# Substitutions in a nanobody modelled against a Nostoc CopG domain protein

The target is a ribbon-helix-helix protein CopG domain-containing protein from Nostoc.

Target sequence: MKSKESISYNTDPATMSSAVIAATAMGVSIEEIVRRAIREFASSLQSETRNCKEGRSKATTVYIYDEPTKRILQDTVTRTHLTKSTVVHKCLKKYLECYKLQIKQELEMLKDRLDRAAEVLAA

Starting nanobody, numbered sequentially: QVQLQESGGGLVQAGGSLRLSCAASGTISSILLYGWYRQAPGKERELVASILITGTTNYADSVKGRFTISRDNAKNTVYLQMNSLKPEDTAVYYCAVATLDSDDPDSFYDYWGQGTQVTVSS

All structures were computed, as was every verdict on whether binding rose, fell or held steady; nothing was measured.

## Round 1: Asp110Asn

Asp110, in the binder's CDR3, formed a salt bridge with target Lys104. Replacing it with asparagine was predicted to be damaging, so the starting design remained the reference. No reliable binding arrangement emerged. Asparagine keeps aspartate's shape without its charge, suggesting that the charge mattered.

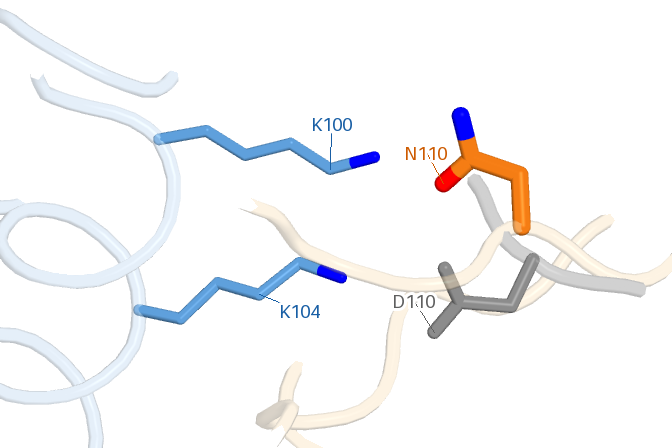
Asp110Asn near target Lys100 and Lys104, with the old side chain gray, the new one orange and target residues blue. Dashes in these pictures mark polar contacts in a single prediction; only those that persist from model to model count as bonds in the text.

## Round 2: Thr54Ile

Thr54, in the binder's CDR2, rested against target Leu110 and Leu114. Isoleucine was predicted to be tolerated, and was not adopted. It kept those contacts and reached target Lys111, while binder Asn58 lost touch with target Val20. Either branched side chain apparently suited the leucines.

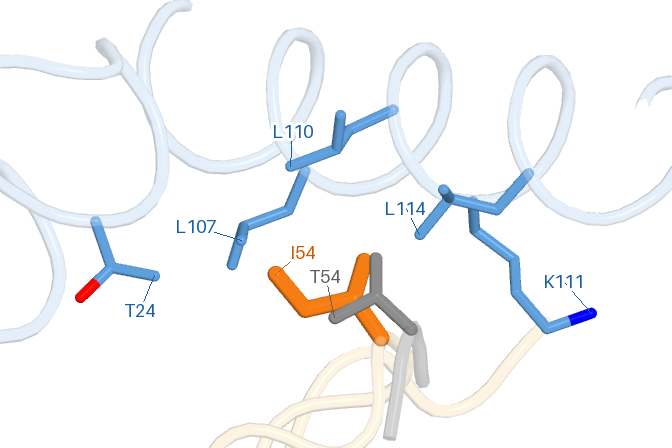
Thr54Ile beside target Leu110, Lys111 and Leu114.

## Round 3: Ala98Asp and Asp106Leu

In CDR3, binder Ala98 grazed target Lys104, while Asp106 paired with target Lys93 but lay near the like-charged Glu97. The combination was predicted to be damaging and was dropped. The complex could not be modelled reliably; either the added charge or the forfeited salt bridge could have been responsible.

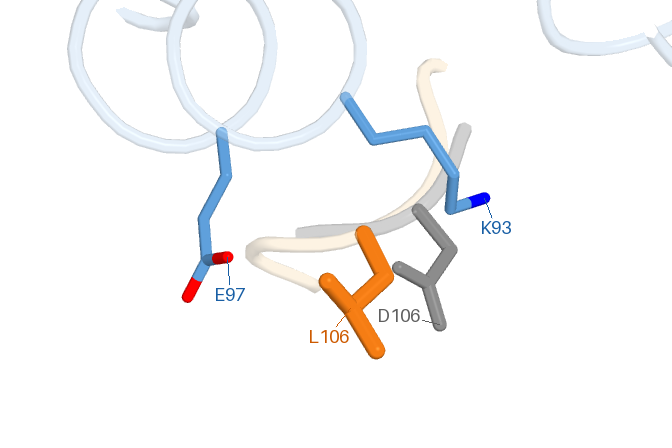
Asp106Leu near target Lys93 and Glu97.

## Round 4: Ser107Gln

The backbone of binder Ser107, in CDR3, hydrogen-bonded to target Lys100. Glutamine was predicted to be damaging, so serine stayed. The binder's placement became uncertain, which the contacts did not explain, since glutamine offers the same backbone groups.

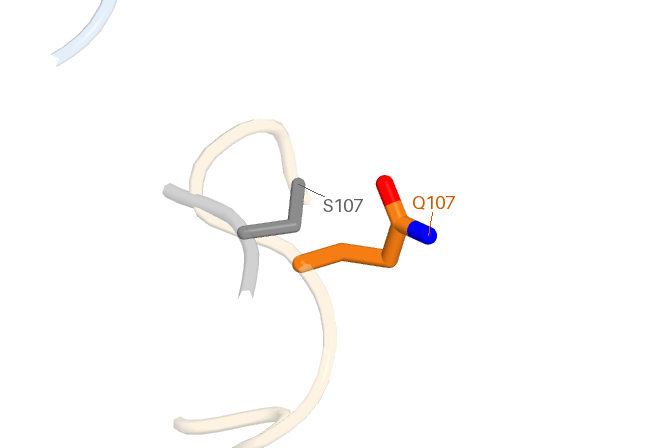
Ser107Gln in the binder.

## Round 5: Ile53Glu

Binder Ile53, in CDR2, leaned on target Lys111. The prediction for glutamate was damaging, leaving the reference unchanged. No dependable complex was found. Although glutamate can pair with lysine, lysine also has a long hydrocarbon stem, which isoleucine probably covered better.

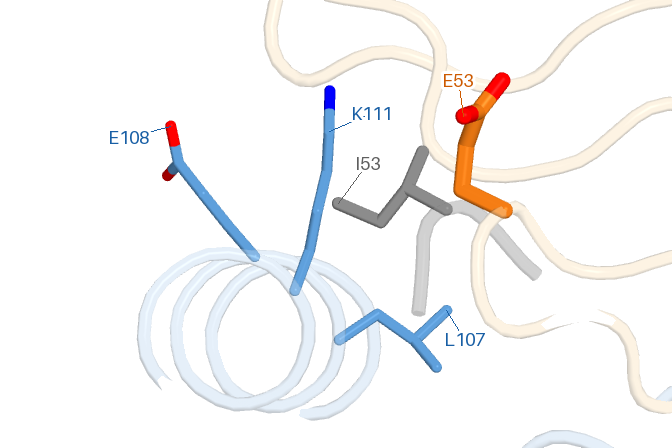
Ile53Glu near target Leu107, Glu108 and Lys111.

## Round 6: Pro105Ser

Binder Pro105, in CDR3, lay against target Glu97. Serine was predicted to be advantageous, and this design became the reference.

The backbone of Ser105 hydrogen-bonded to target Lys100. Meanwhile, binder Ser102 and Asp104 lost their hydrogen bonds to that lysine, and Asp106 lost its salt bridge to target Lys93. Removing proline's ring may have let the loop settle more comfortably, outweighing those losses.

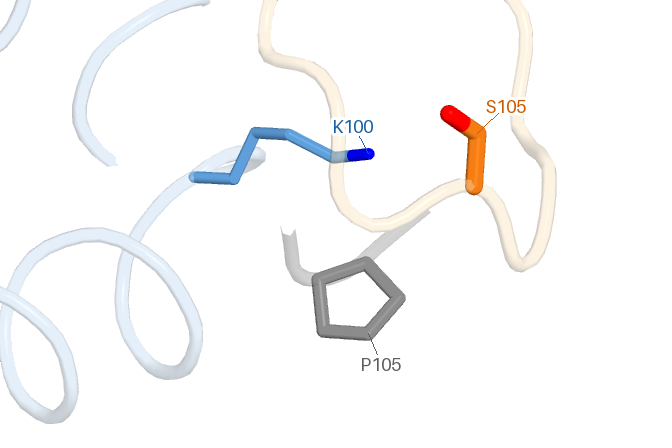
Pro105Ser beside target Lys100.

## Round 7: Leu33Arg

Leu33, in the binder's CDR1, touched target Ile21. Arginine was predicted to be severely damaging and was discarded. The binder had no well-defined placement, plausibly because a long, charged side chain had replaced a snug hydrophobic contact.

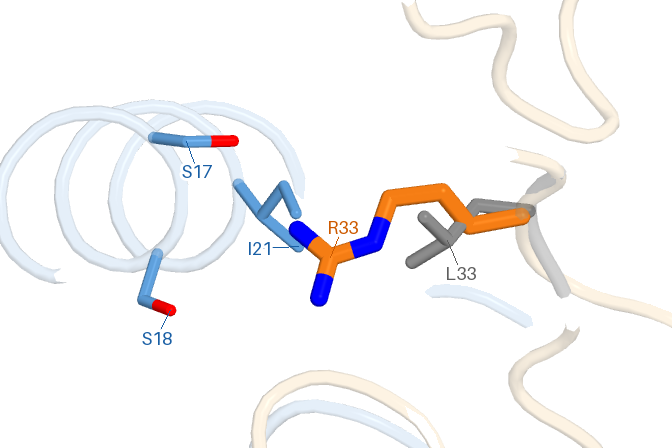
Leu33Arg near target Ser17, Ser18 and Ile21.

## Round 8: Leu52Asn and Ala98Glu

Binder Leu52, in CDR2, nestled against target Ile21, Thr24 and Leu107, while Ala98 skimmed target Lys104. Together, the substitutions were predicted to be strongly damaging, and neither was kept. No credible complex resulted. Asparagine seemed ill suited to that largely nonpolar patch, but its effect could not be separated from the glutamate's.

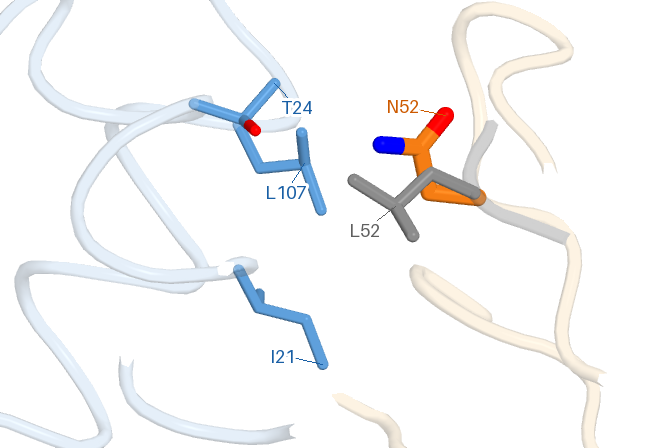
Leu52Asn near target Ile21, Thr24 and Leu107.

## Round 9: Ser107Lys

Binder Ser107 still held target Lys100 through its backbone. Lysine was predicted to be damaging, and the reference stood. As with glutamine, the complex was poorly defined. Both side chains are long, so the loop itself may have needed a small residue here.

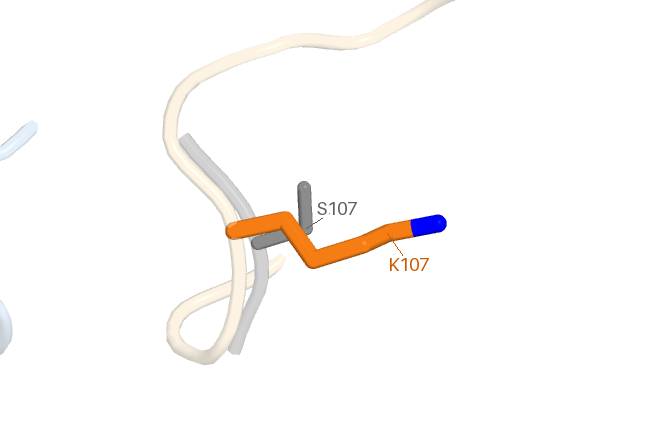
Ser107Lys in the binder.

## Round 10: Ile53Tyr and Thr54Ile

Binder Ile53 contacted target Leu107 and Lys111, and Thr54 contacted target Leu110 and Leu114. This pair of substitutions was predicted to be highly advantageous, and both entered the reference.

Tyr53 lay along target Lys111, Leu114 and Asp115, hydrogen-bonding to the aspartate, while Ile54 retained both leucines. Elsewhere, binder Leu32 reached target Leu107, Leu47 reached target Ala14, and Ser50 hydrogen-bonded to target Ser17. Because Thr54Ile alone had been neutral, tyrosine's broad ring and polar tip were the likelier source of the gain. That test preceded Pro105Ser, however, and the two substitutions may have cooperated.

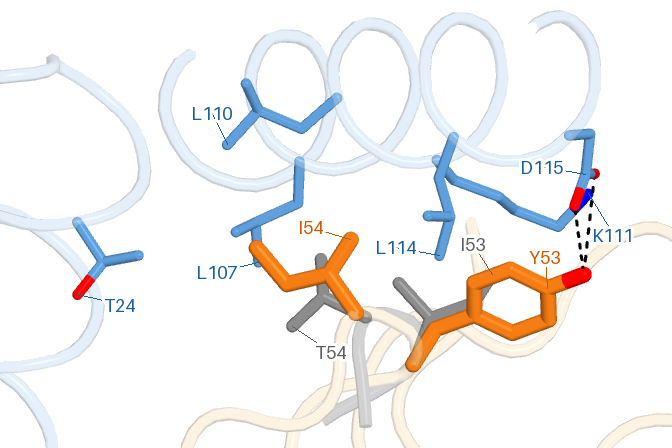
Ile53Tyr and Thr54Ile beside target Leu110, Lys111, Leu114 and Asp115.

## Round 11: Tyr53Asp and Phe108Tyr

Binder Tyr53 spanned target Lys111, Leu114 and Asp115. Phe108, in CDR3, sat among target Ser18, Ile21, Lys100, Ile103 and Lys104, its backbone hydrogen-bonding to Lys104. The double substitution was predicted to be severely damaging and was set aside.

No trustworthy arrangement was obtained. Aspartate would remove the ring at 53 and bring a like charge toward target Asp115, while tyrosine at 108 might bury a hydroxyl. Either could have contributed.

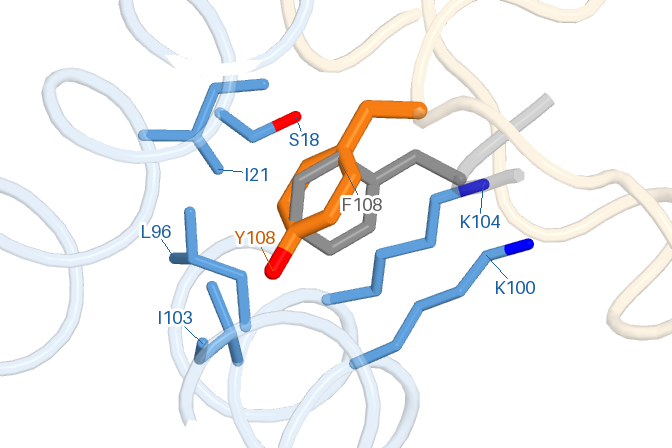
Phe108Tyr among target Ile21, Lys100, Ile103 and Lys104.

## Round 12: Asn58Tyr

Binder Asn58, on the flank of CDR2, touched and hydrogen-bonded to target Ser17. Tyrosine was predicted to be advantageous and was carried into the reference.

The hydrogen bond disappeared, but the ring spread over target Pro13, Met16, Ser17 and Val20, and binder framework residue Leu47 also reached Pro13. Covering this mostly nonpolar helix face probably repaid the lost polar interaction.

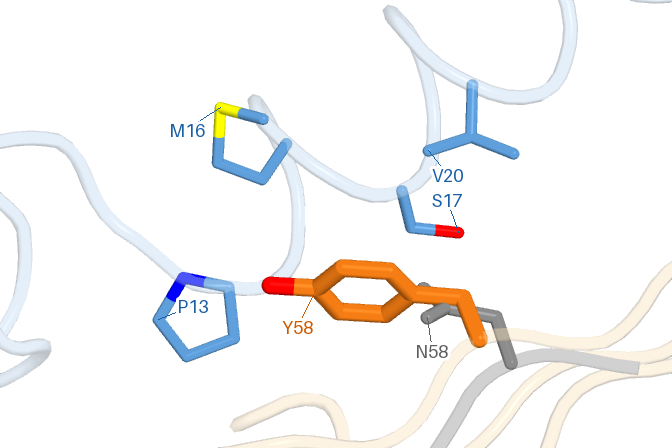
Asn58Tyr beside target Pro13, Met16, Ser17 and Val20.

## Round 13: Leu32Pro

Binder Leu32, in CDR1, fitted against target Lys104, Leu107 and Glu108. A strongly damaging effect was predicted for proline, so leucine stayed. The complex was left unresolved. Proline has less reach and constrains the backbone, and either property could have spoiled the fit.

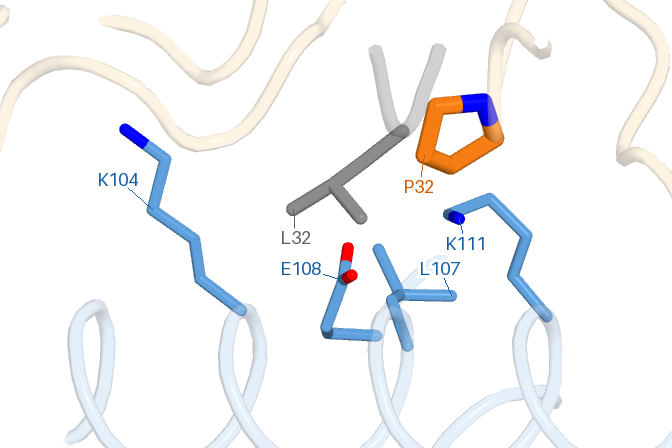
Leu32Pro near target Lys104, Leu107 and Glu108.

## Round 14: Leu32Phe and Leu33Tyr

Binder Leu32 met target Lys104, Leu107 and Glu108, and Leu33 met target Ile21. Making both aromatic was predicted to be severely damaging, and the reference was retained. No convincing placement emerged. The rings may have crowded the interface, though neither was tested alone.

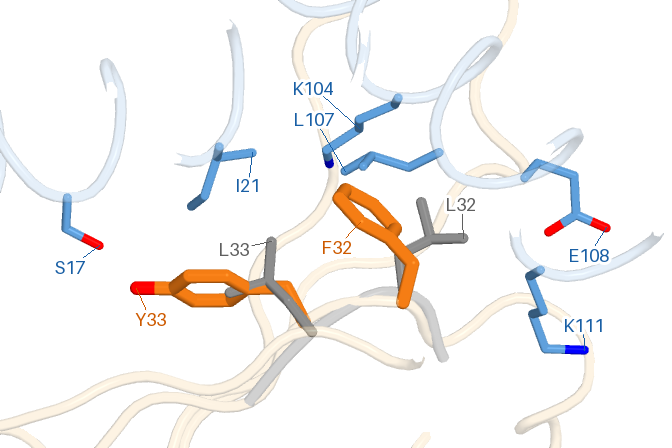
Leu32Phe and Leu33Tyr near target Ile21, Lys104, Leu107 and Glu108.

## Round 15: Tyr53Asn and Ile54Ala

Binder Tyr53 and Ile54 together covered target Leu110, Lys111, Leu114 and Asp115. Shrinking both was predicted to be highly damaging, and neither substitution was kept. The binder found no reliable position, probably because too little nonpolar surface remained to cover this helix. The loss could not be assigned to either residue alone.

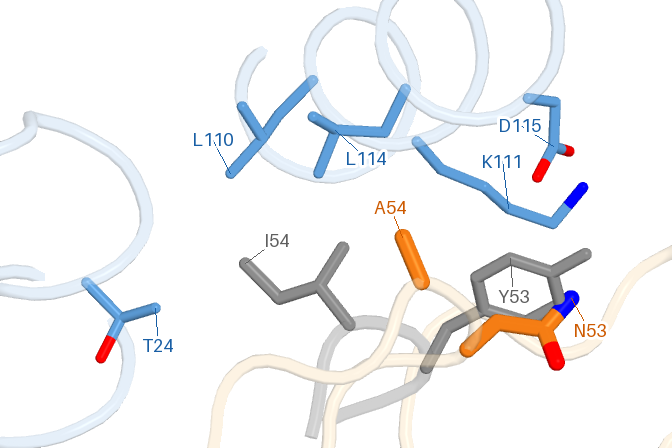
Tyr53Asn and Ile54Ala near target Leu110, Lys111, Leu114 and Asp115.

## Round 16: Leu52Asp

Binder Leu52 bridged target Ile21, Thr24 and Leu107. Aspartate was predicted to be severely damaging, so leucine remained. Asp52 only brushed target Thr24, and binder Tyr58 lost contact with target Val20. This isolated substitution suggested that the patch needed a hydrophobic partner, consistent with the earlier design containing Leu52Asn.

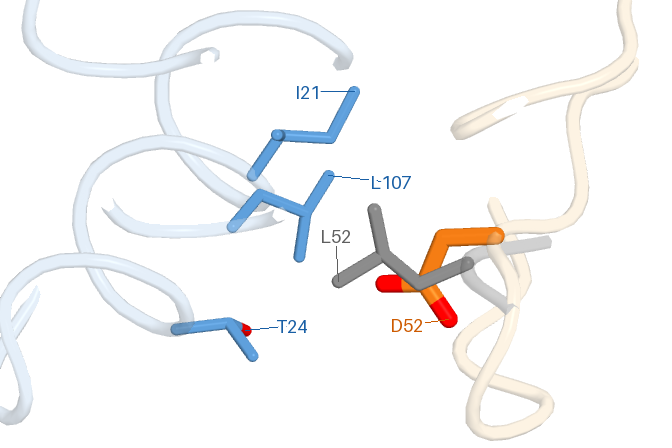
Leu52Asp near target Ile21, Thr24 and Leu107.

## Round 17: Ser29Asp

Ser29, in the binder's CDR1, had no consistent contact with the target. Aspartate was predicted to be tolerated and did not displace the reference.

The backbone of Asp29 hydrogen-bonded to target Lys111, and that of binder Asp101 to target Lys104. Binder Asp103 and Asp106 gained salt bridges to target Lys100 and Lys93, respectively. These additions brought no clear benefit, perhaps because exposed polar groups interact about as well with water.

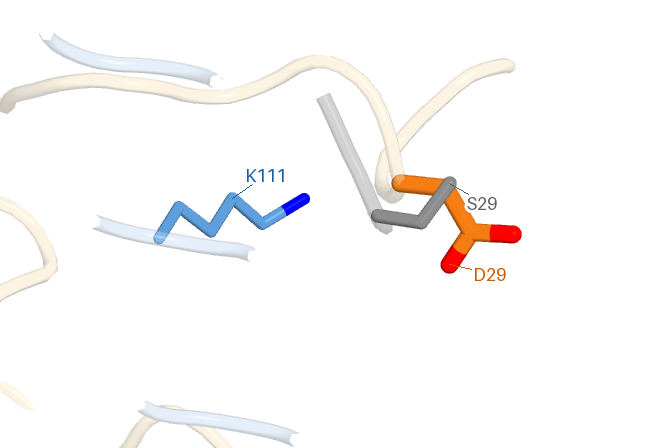
Ser29Asp beside target Lys111.

## The final design

The best design was the reference from round 12, carrying Ile53Tyr, Thr54Ile, Asn58Tyr and Pro105Ser. It was predicted to bind far better than the starting nanobody, and its interface was modelled with confidence.

Final sequence: QVQLQESGGGLVQAGGSLRLSCAASGTISSILLYGWYRQAPGKERELVASILYIGTTYYADSVKGRFTISRDNAKNTVYLQMNSLKPEDTAVYYCAVATLDSDDSDSFYDYWGQGTQVTVSS

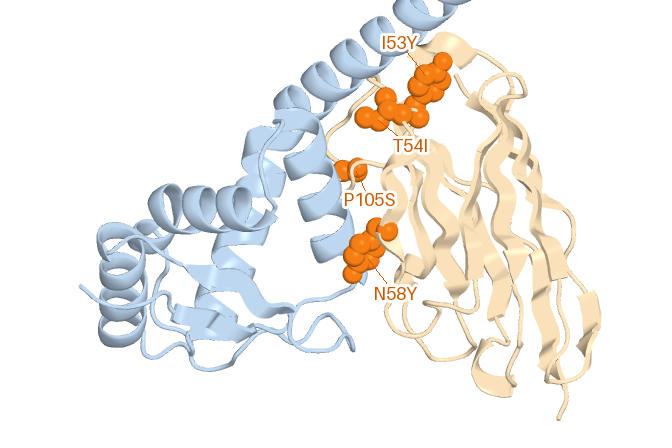
The final complex, with the target pale blue, the binder pale orange and the substituted side chains as orange spheres.

## What this target wants from a binder

The predictions favored hydrophobic cover for the target's helices. Binder Leu32, Leu33 and Leu52 met the surface around target Ile21 and Leu107, and Phe108 sat between target Ile21 and Ile103, although it was never varied alone. Tyrosine suited binder position 53, reaching target Leu114 and Asp115, and position 58, covering the face from target Pro13 to Val20. Position 54 accepted threonine or isoleucine.

In CDR3, the predictions favored an acidic residue at 110 opposite target Lys104, and serines at 105 and 107, whose backbones engaged target Lys100.

They disfavored charge at binder positions 33, 52 and 53, proline at 32, paired aromatics at 32 and 33, shrinking 53 and 54 together, and long side chains at 107. Acids at 98 also fared poorly, but were only tried alongside other substitutions. Extra salt bridges did not by themselves guarantee better predicted binding.